Changing a minibinder against a cytochrome c domain protein

A phenylalanine ring stands out on one helix of the target, with a glutamine and a leucine about a turn away and polar and charged side chains nearby. This site belongs to a cytochrome c domain-containing protein from an Acidobacteriota bacterium, and the binder is a 92-residue miniprotein. All structures and binding effects here are computed by a model, not measured.

Target sequence: MTNLVDKIQKTMPFTSPGSLSRPQSIDLAAYILRSGKFPAGQTELNEAALAQIAFPAAQSSAAPTVTSSGGSLPPPEGNLAELMRAIAFPNANIIFNTQLKDPGAQAKKELAKSPFDYVEWGATVYPGWLAIDQAAVALSESAPLLLTPGRKCQNGRPVPVDRADWKQYVAALVEVGKLAHQLSQKRDYDAFLDISEKLNDACANCHKVYRDKGGAEGSGATRCQ

Starting binder: SKIEELKLRFGLLLAEVVEKVKKKNKADEREGRALFVEGLKEAFAIIREAAEEAGVDFEELGIPDLFEGMNPKAQFELAKELAEEALEKRRQ

Each step changes the binder and compares the result with the reference, the best design so far.

1. Does M to K at position 70 make this a better binder? Prediction: yes, it does. In a binder loop, methionine only grazes the target's F96 and N200. Lysine instead lies near the target's R211, where like charges should repel, so the contacts do not explain the gain. This design becomes the reference.

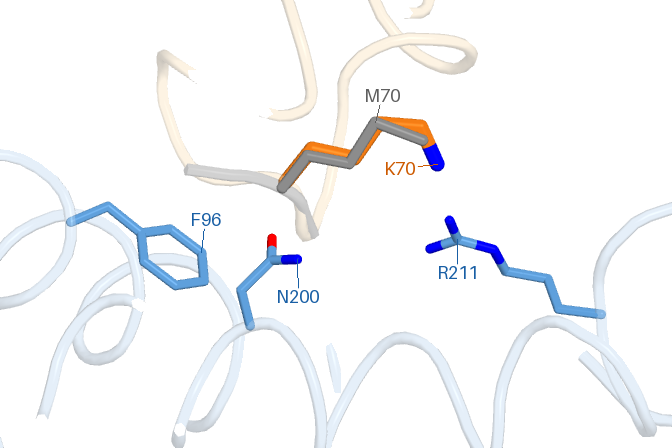
M to K at position 70 near the target's F96, N200 and R211, with the old side chain gray, the new one orange and target residues blue. Throughout, dashed lines are the polar contacts of just the one model drawn; the text counts only contacts that most of the models share.

2. Would I regret ordering R to L at position 33 with A to Q at position 34? Prediction: no, binding improves. Both sit in the binder's second helix. Leucine gives up arginine's hydrogen bond to the backbone of the target's Q99 but still rests against that residue. Glutamine reaches farther than alanine, turning a faint contact with the target's L100 into packing and a backbone hydrogen bond. That may help, though neither change is tested alone. Both carry forward.

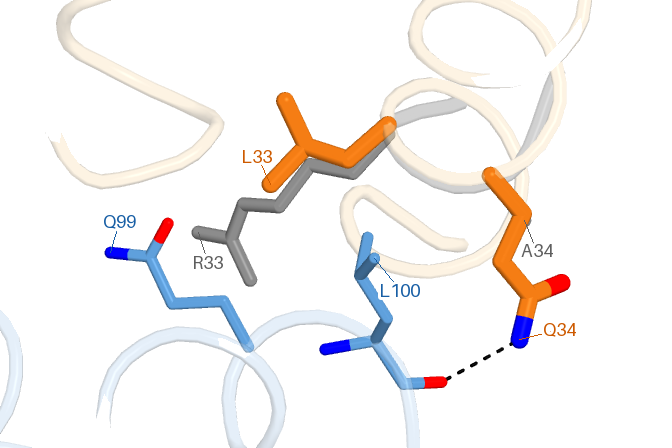
R to L at position 33 and A to Q at position 34, beside the target's Q99 and L100.

3. Can you tell me whether L to G at position 33 affects binding? Prediction: it seems to, and binding weakens. Leucine lies against the target's Q99, whereas glycine hardly reaches even L100. The binder's N71 also trades a hydrogen bond to the target's S196 backbone for one to E197. Lost packing, and glycine's tendency to loosen helices, are plausible causes. Leucine stays.

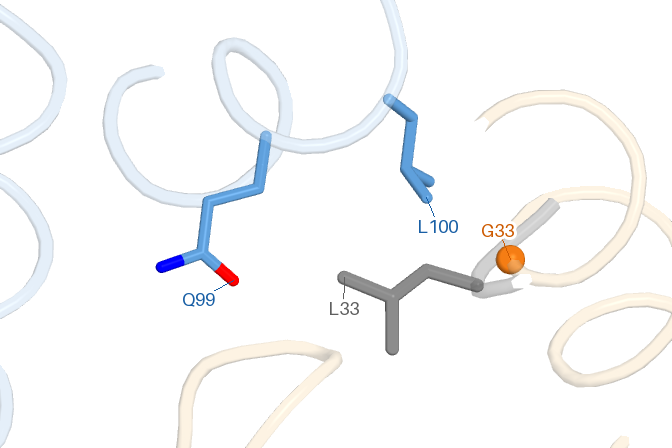
L to G at position 33, with the target's Q99 and L100.

4. Would L to E at position 33 with A to I at position 74 help or hurt the interaction? Prediction: hurt, and badly. In the reference, L33 meets the target's Q99, while A74, in the binder's fourth helix, skims the target's N200. The variant cannot be placed reliably, so its contacts are unknown. The new charge or the branched bulk could be responsible. Neither is kept.

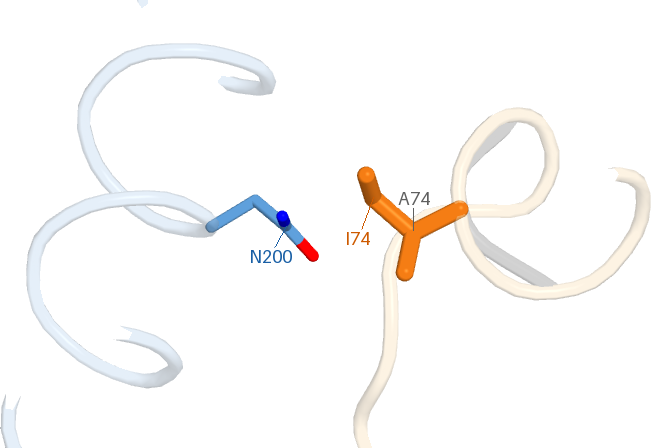
A to I at position 74 near the target's N200, with the variant laid onto the reference's pose.

5. If you tried L to A at position 33 with A to F at position 74, what would you anticipate for binding? Prediction: a steep decline. Alanine only brushes the target's Q99 and L100, while phenylalanine presses against its N200. Elsewhere, the binder's D65 loses a salt bridge to the target's R85, and the binder's P72 loses contact with the target's F96. The ring may displace the binder, but the lost leucine could matter too. The reference stands.

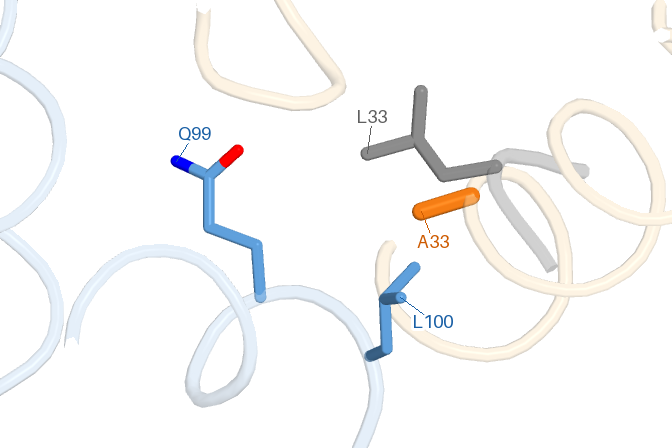
L to A at position 33, with the target's Q99 and L100.

6. Does D to E at position 65 with K to R at position 73 make a better binder? Prediction: yes, it does. Both preserve charge. Position 65, in the third helix, keeps its salt bridge to the target's R85. Position 73, in the fourth, keeps its salt bridge to the target's E197 and its backbone hydrogen bond to Q99. The binder's N71 gains a hydrogen bond to E197. Longer side chains may fit these pairings better, though their separate effects are unknown. This is the new reference.

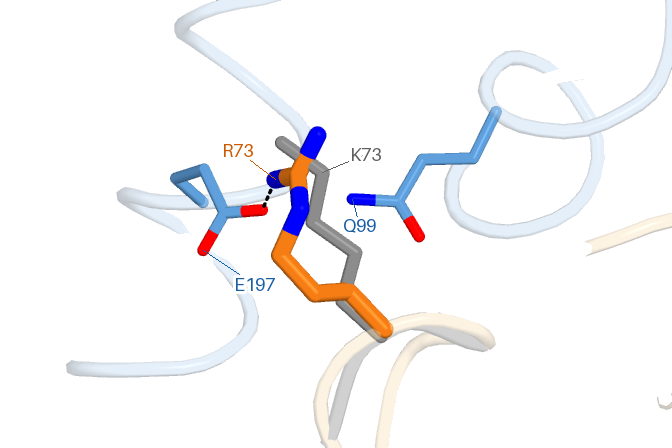
K to R at position 73, with the target's Q99 and E197.

7. Is E to K at position 68 with N to Q at position 71 something I'd regret ordering? Prediction: probably, as binding gets far worse. In the reference's loop, E68 pairs with the target's R85, leans on F89 and hydrogen bonds through its backbone to R211. The binder's N71 nestles against the target's F96, Q99 and N200, hydrogen bonding to S196, E197 and N200. No trustworthy placement emerges for the variant. Reversing a charge near arginines and lengthening a closely fitted amide are both suspects. Both changes are dropped.

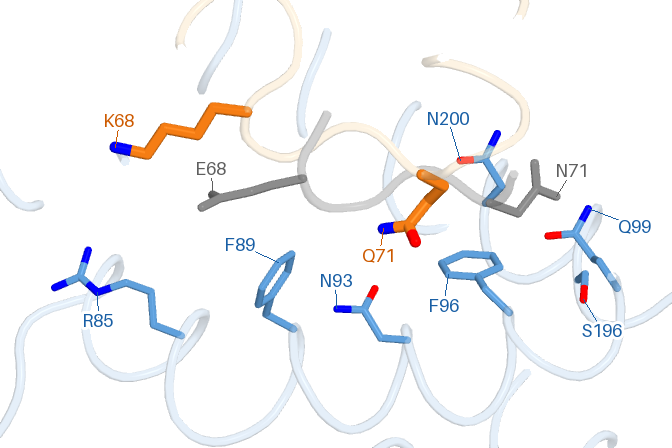
E to K at position 68 and N to Q at position 71, with target residues including R85, F89, F96, S196 and N200.

8. Can you tell whether Q to K at position 34 with N to H at position 71 affects binding? Prediction: it seems to, and binding weakens sharply. Lysine still touches the target's L100 but lacks glutamine's hydrogen bond to its backbone. Histidine retains much of asparagine's network but loses the bonds to the target's S196. The binder's R30 gains a hydrogen bond to the target's Y189. The two amides may suit their partners especially well, though the blame cannot be divided. The reference is unchanged.

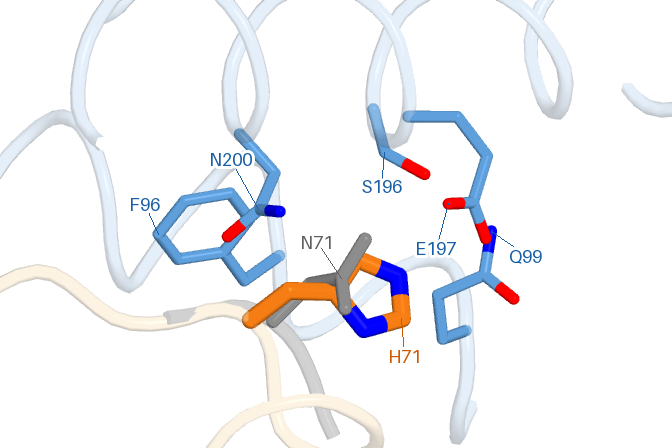
N to H at position 71, among the target's F96, Q99, S196, E197 and N200.

9. Would P to A at position 64 help or hurt the interaction? Prediction: neither, really. Neither residue makes lasting contact with the target from this spot in the third helix, and proline's rigidity appears dispensable. The reference keeps proline.

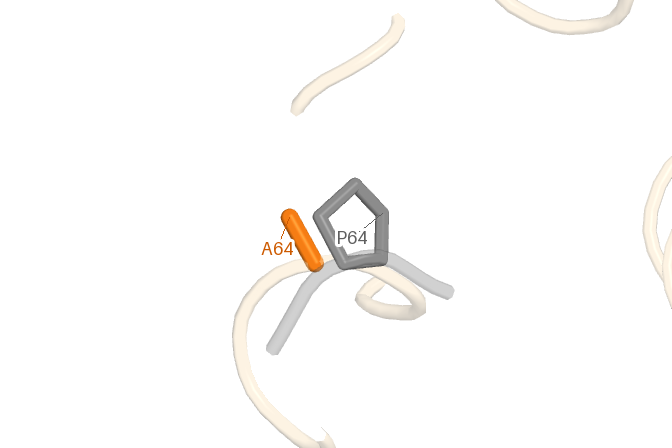
P to A at position 64, with no target residue close enough to draw.

10. If you tried I to V at position 63, what would you anticipate for binding? Prediction: essentially no change. This also lies in the third helix, and trimming a carbon from a side chain that does not engage the target leaves the interface much as before. Isoleucine stays.

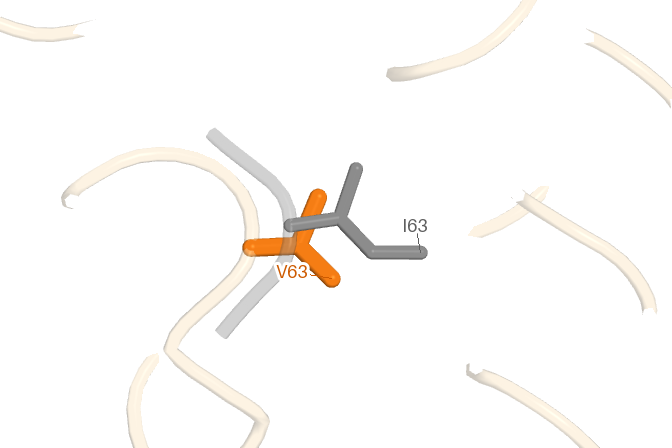
I to V at position 63, with no target residue close enough to draw.

11. Does L to Q at position 66 with R to K at position 73 make a better binder? Prediction: no, it is about the same. In the third helix, glutamine just reaches the target's R211, where leucine had no steady partner. Lysine preserves arginine's links to the target's Q99 and E197 and adds packing against Q99. The binder's E65 picks up contact with the target's R211 and a salt bridge to R223, while the binder's N71 loses its bond to E197. These shifts may cancel or matter little. Neither change is adopted.

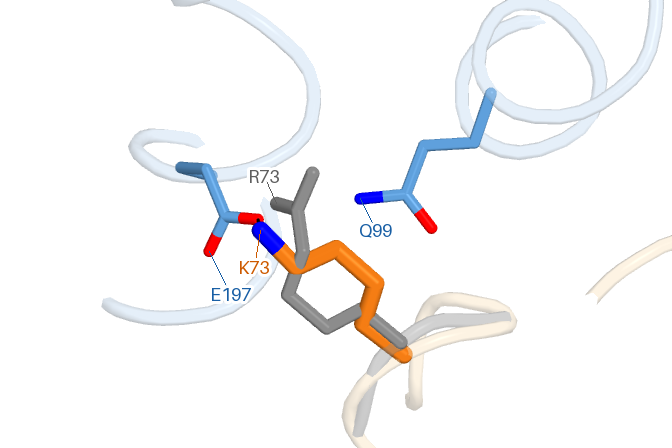
R to K at position 73, with the target's Q99 and E197.

12. Would I regret ordering E to A at position 38 with R to K at position 73? Prediction: not really, as binding is about unchanged. Position 38, in the second helix, has no steady target partner either way. Lysine again maintains the links to the target's Q99 and E197, suggesting that either positive residue serves. The binder's N71 loses its bond to E197, and its R30 gains one to the target's Y189. The reference holds.

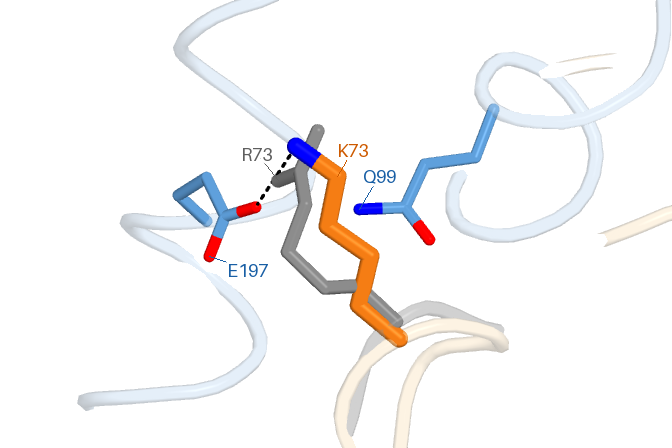
R to K at position 73, beside the target's Q99 and E197.

13. Can you tell me whether R to F at position 30 with A to S at position 74 affects binding? Prediction: it seems to, and binding weakens. From the second helix, arginine lies against the target's L100 and Y189, whereas phenylalanine meets Q99 and L100 and abandons Y189. Serine adds a hydrogen bond to the target's N200, but the binder's N71 loses one to the side chain of the target's S196. Either loss might contribute, and both changes are set aside.

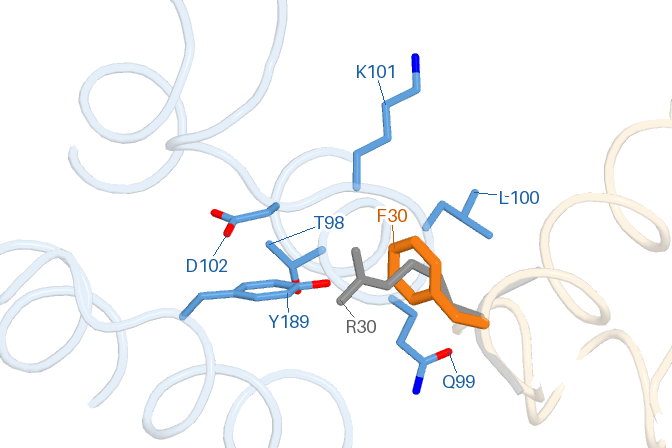
R to F at position 30, with target residues including Q99, L100 and Y189.

14. Would K to E at position 20 with I to E at position 46 help or hurt the interaction? Prediction: neither, really. These positions, in the first and second helices, stay clear of the target before and after, which probably explains why the added negative charge goes unnoticed. The binder's R30 gains a hydrogen bond to the target's Y189 without evident benefit. Nothing carries forward.

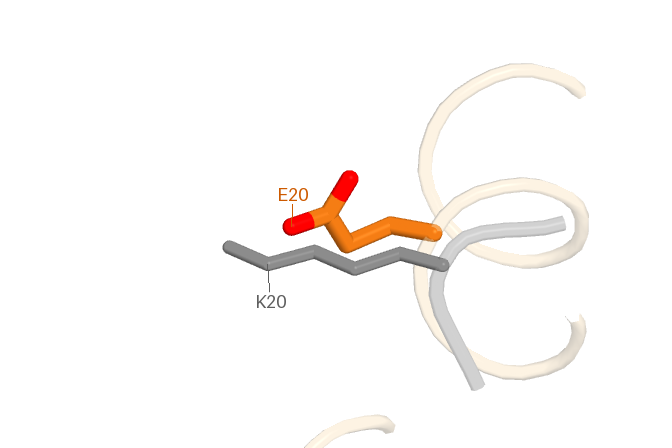
K to E at position 20, with no target residue close enough to draw.

15. If you tried A to L at position 54 with F to V at position 76, what would you anticipate for binding? Prediction: essentially no change. One adds bulk to the second helix and the other removes it from the fourth, but neither position holds on to the target in either form. The reference remains.

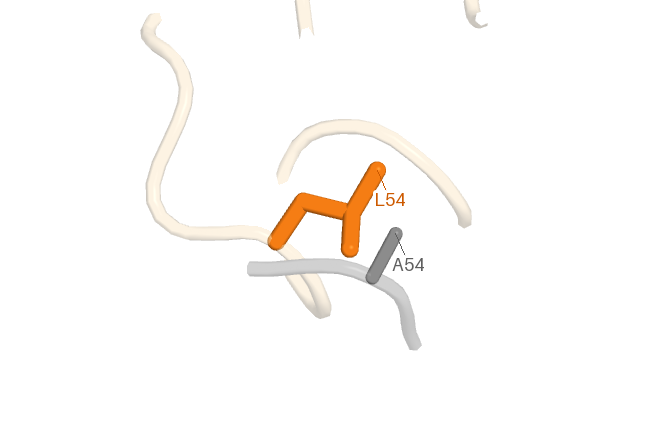
A to L at position 54, with no target residue close enough to draw.

16. Does R to K at position 73 with K to E at position 80 make a better binder? Prediction: no, it is much the same. Position 80, in the fourth helix, stays off the interface. Lysine keeps the backbone hydrogen bond to the target's Q99, but both its salt bridge and the binder's N71 bond to the target's E197 disappear. Those links therefore look dispensable here. The pair is not kept.

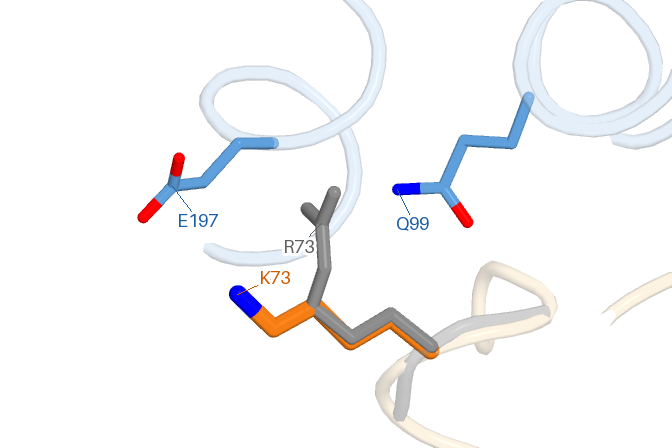
R to K at position 73, near the target's Q99 and E197.

17. Is R to I at position 30 something I'd regret ordering? Prediction: probably, as binding gets worse. Isoleucine retains contact with the target's L100 but not Y189. Phenylalanine also loses Y189, so arginine's long reach to that tyrosine, or its charge, seems useful. Arginine stays.

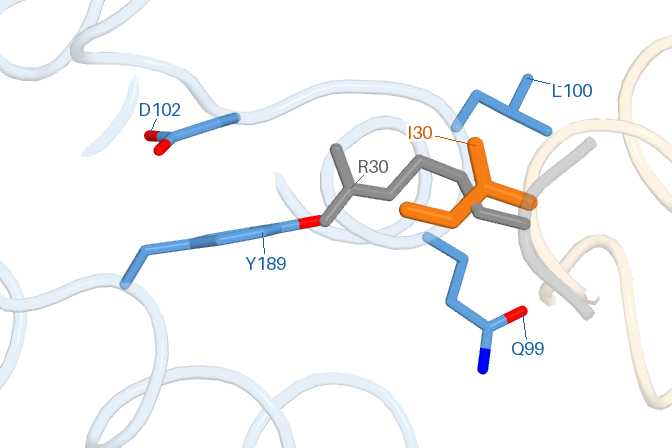
R to I at position 30, with the target's Q99, L100, D102 and Y189.

The best design is the one from step 6, carrying L33, Q34, E65, K70 and R73. It is predicted to bind far better than the start, and its interface is modelled with confidence.

Final binder: SKIEELKLRFGLLLAEVVEKVKKKNKADEREGLQLFVEGLKEAFAIIREAAEEAGVDFEELGIPELFEGKNPRAQFELAKELAEEALEKRRQ

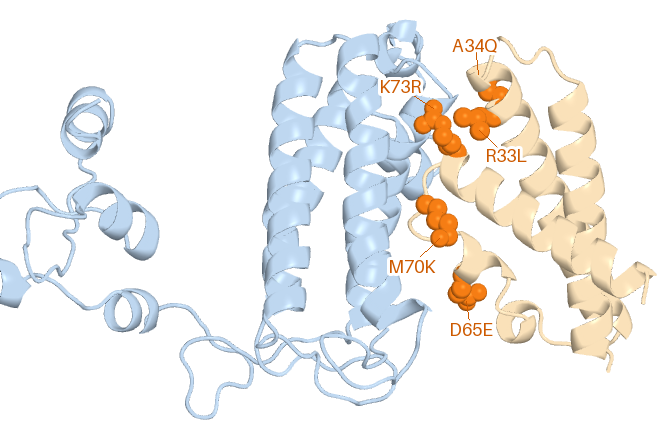
The final complex, with the target pale blue, the binder pale orange and side chains that differ from the start as orange spheres.

What does this target want? The predictions favor a binder that covers the target's F96, Q99 and L100. The second helix contributes a long arginine at 30 reaching the target's Y189, a leucine at 33 against Q99, a glutamine at 34 bonded to the L100 backbone, and a valine at 37 against L100. The compact binder residues N71 and P72 sit against F96, with the asparagine also hydrogen bonding to the target's S196 and N200. Acidic side chains at 65 and 68 complement the target's R85. Either arginine or lysine serves at 73, and lysine is preferred to methionine at 70 for reasons the contacts leave open.

The predictions disfavor glycine at 33 and isoleucine at 30. They also caution against alanine or glutamate at 33, phenylalanine at 30, lysine at 34 or 68, and larger residues at 71 or 74, although these appear only in paired changes. The changes tried away from the interface make little difference to predicted binding.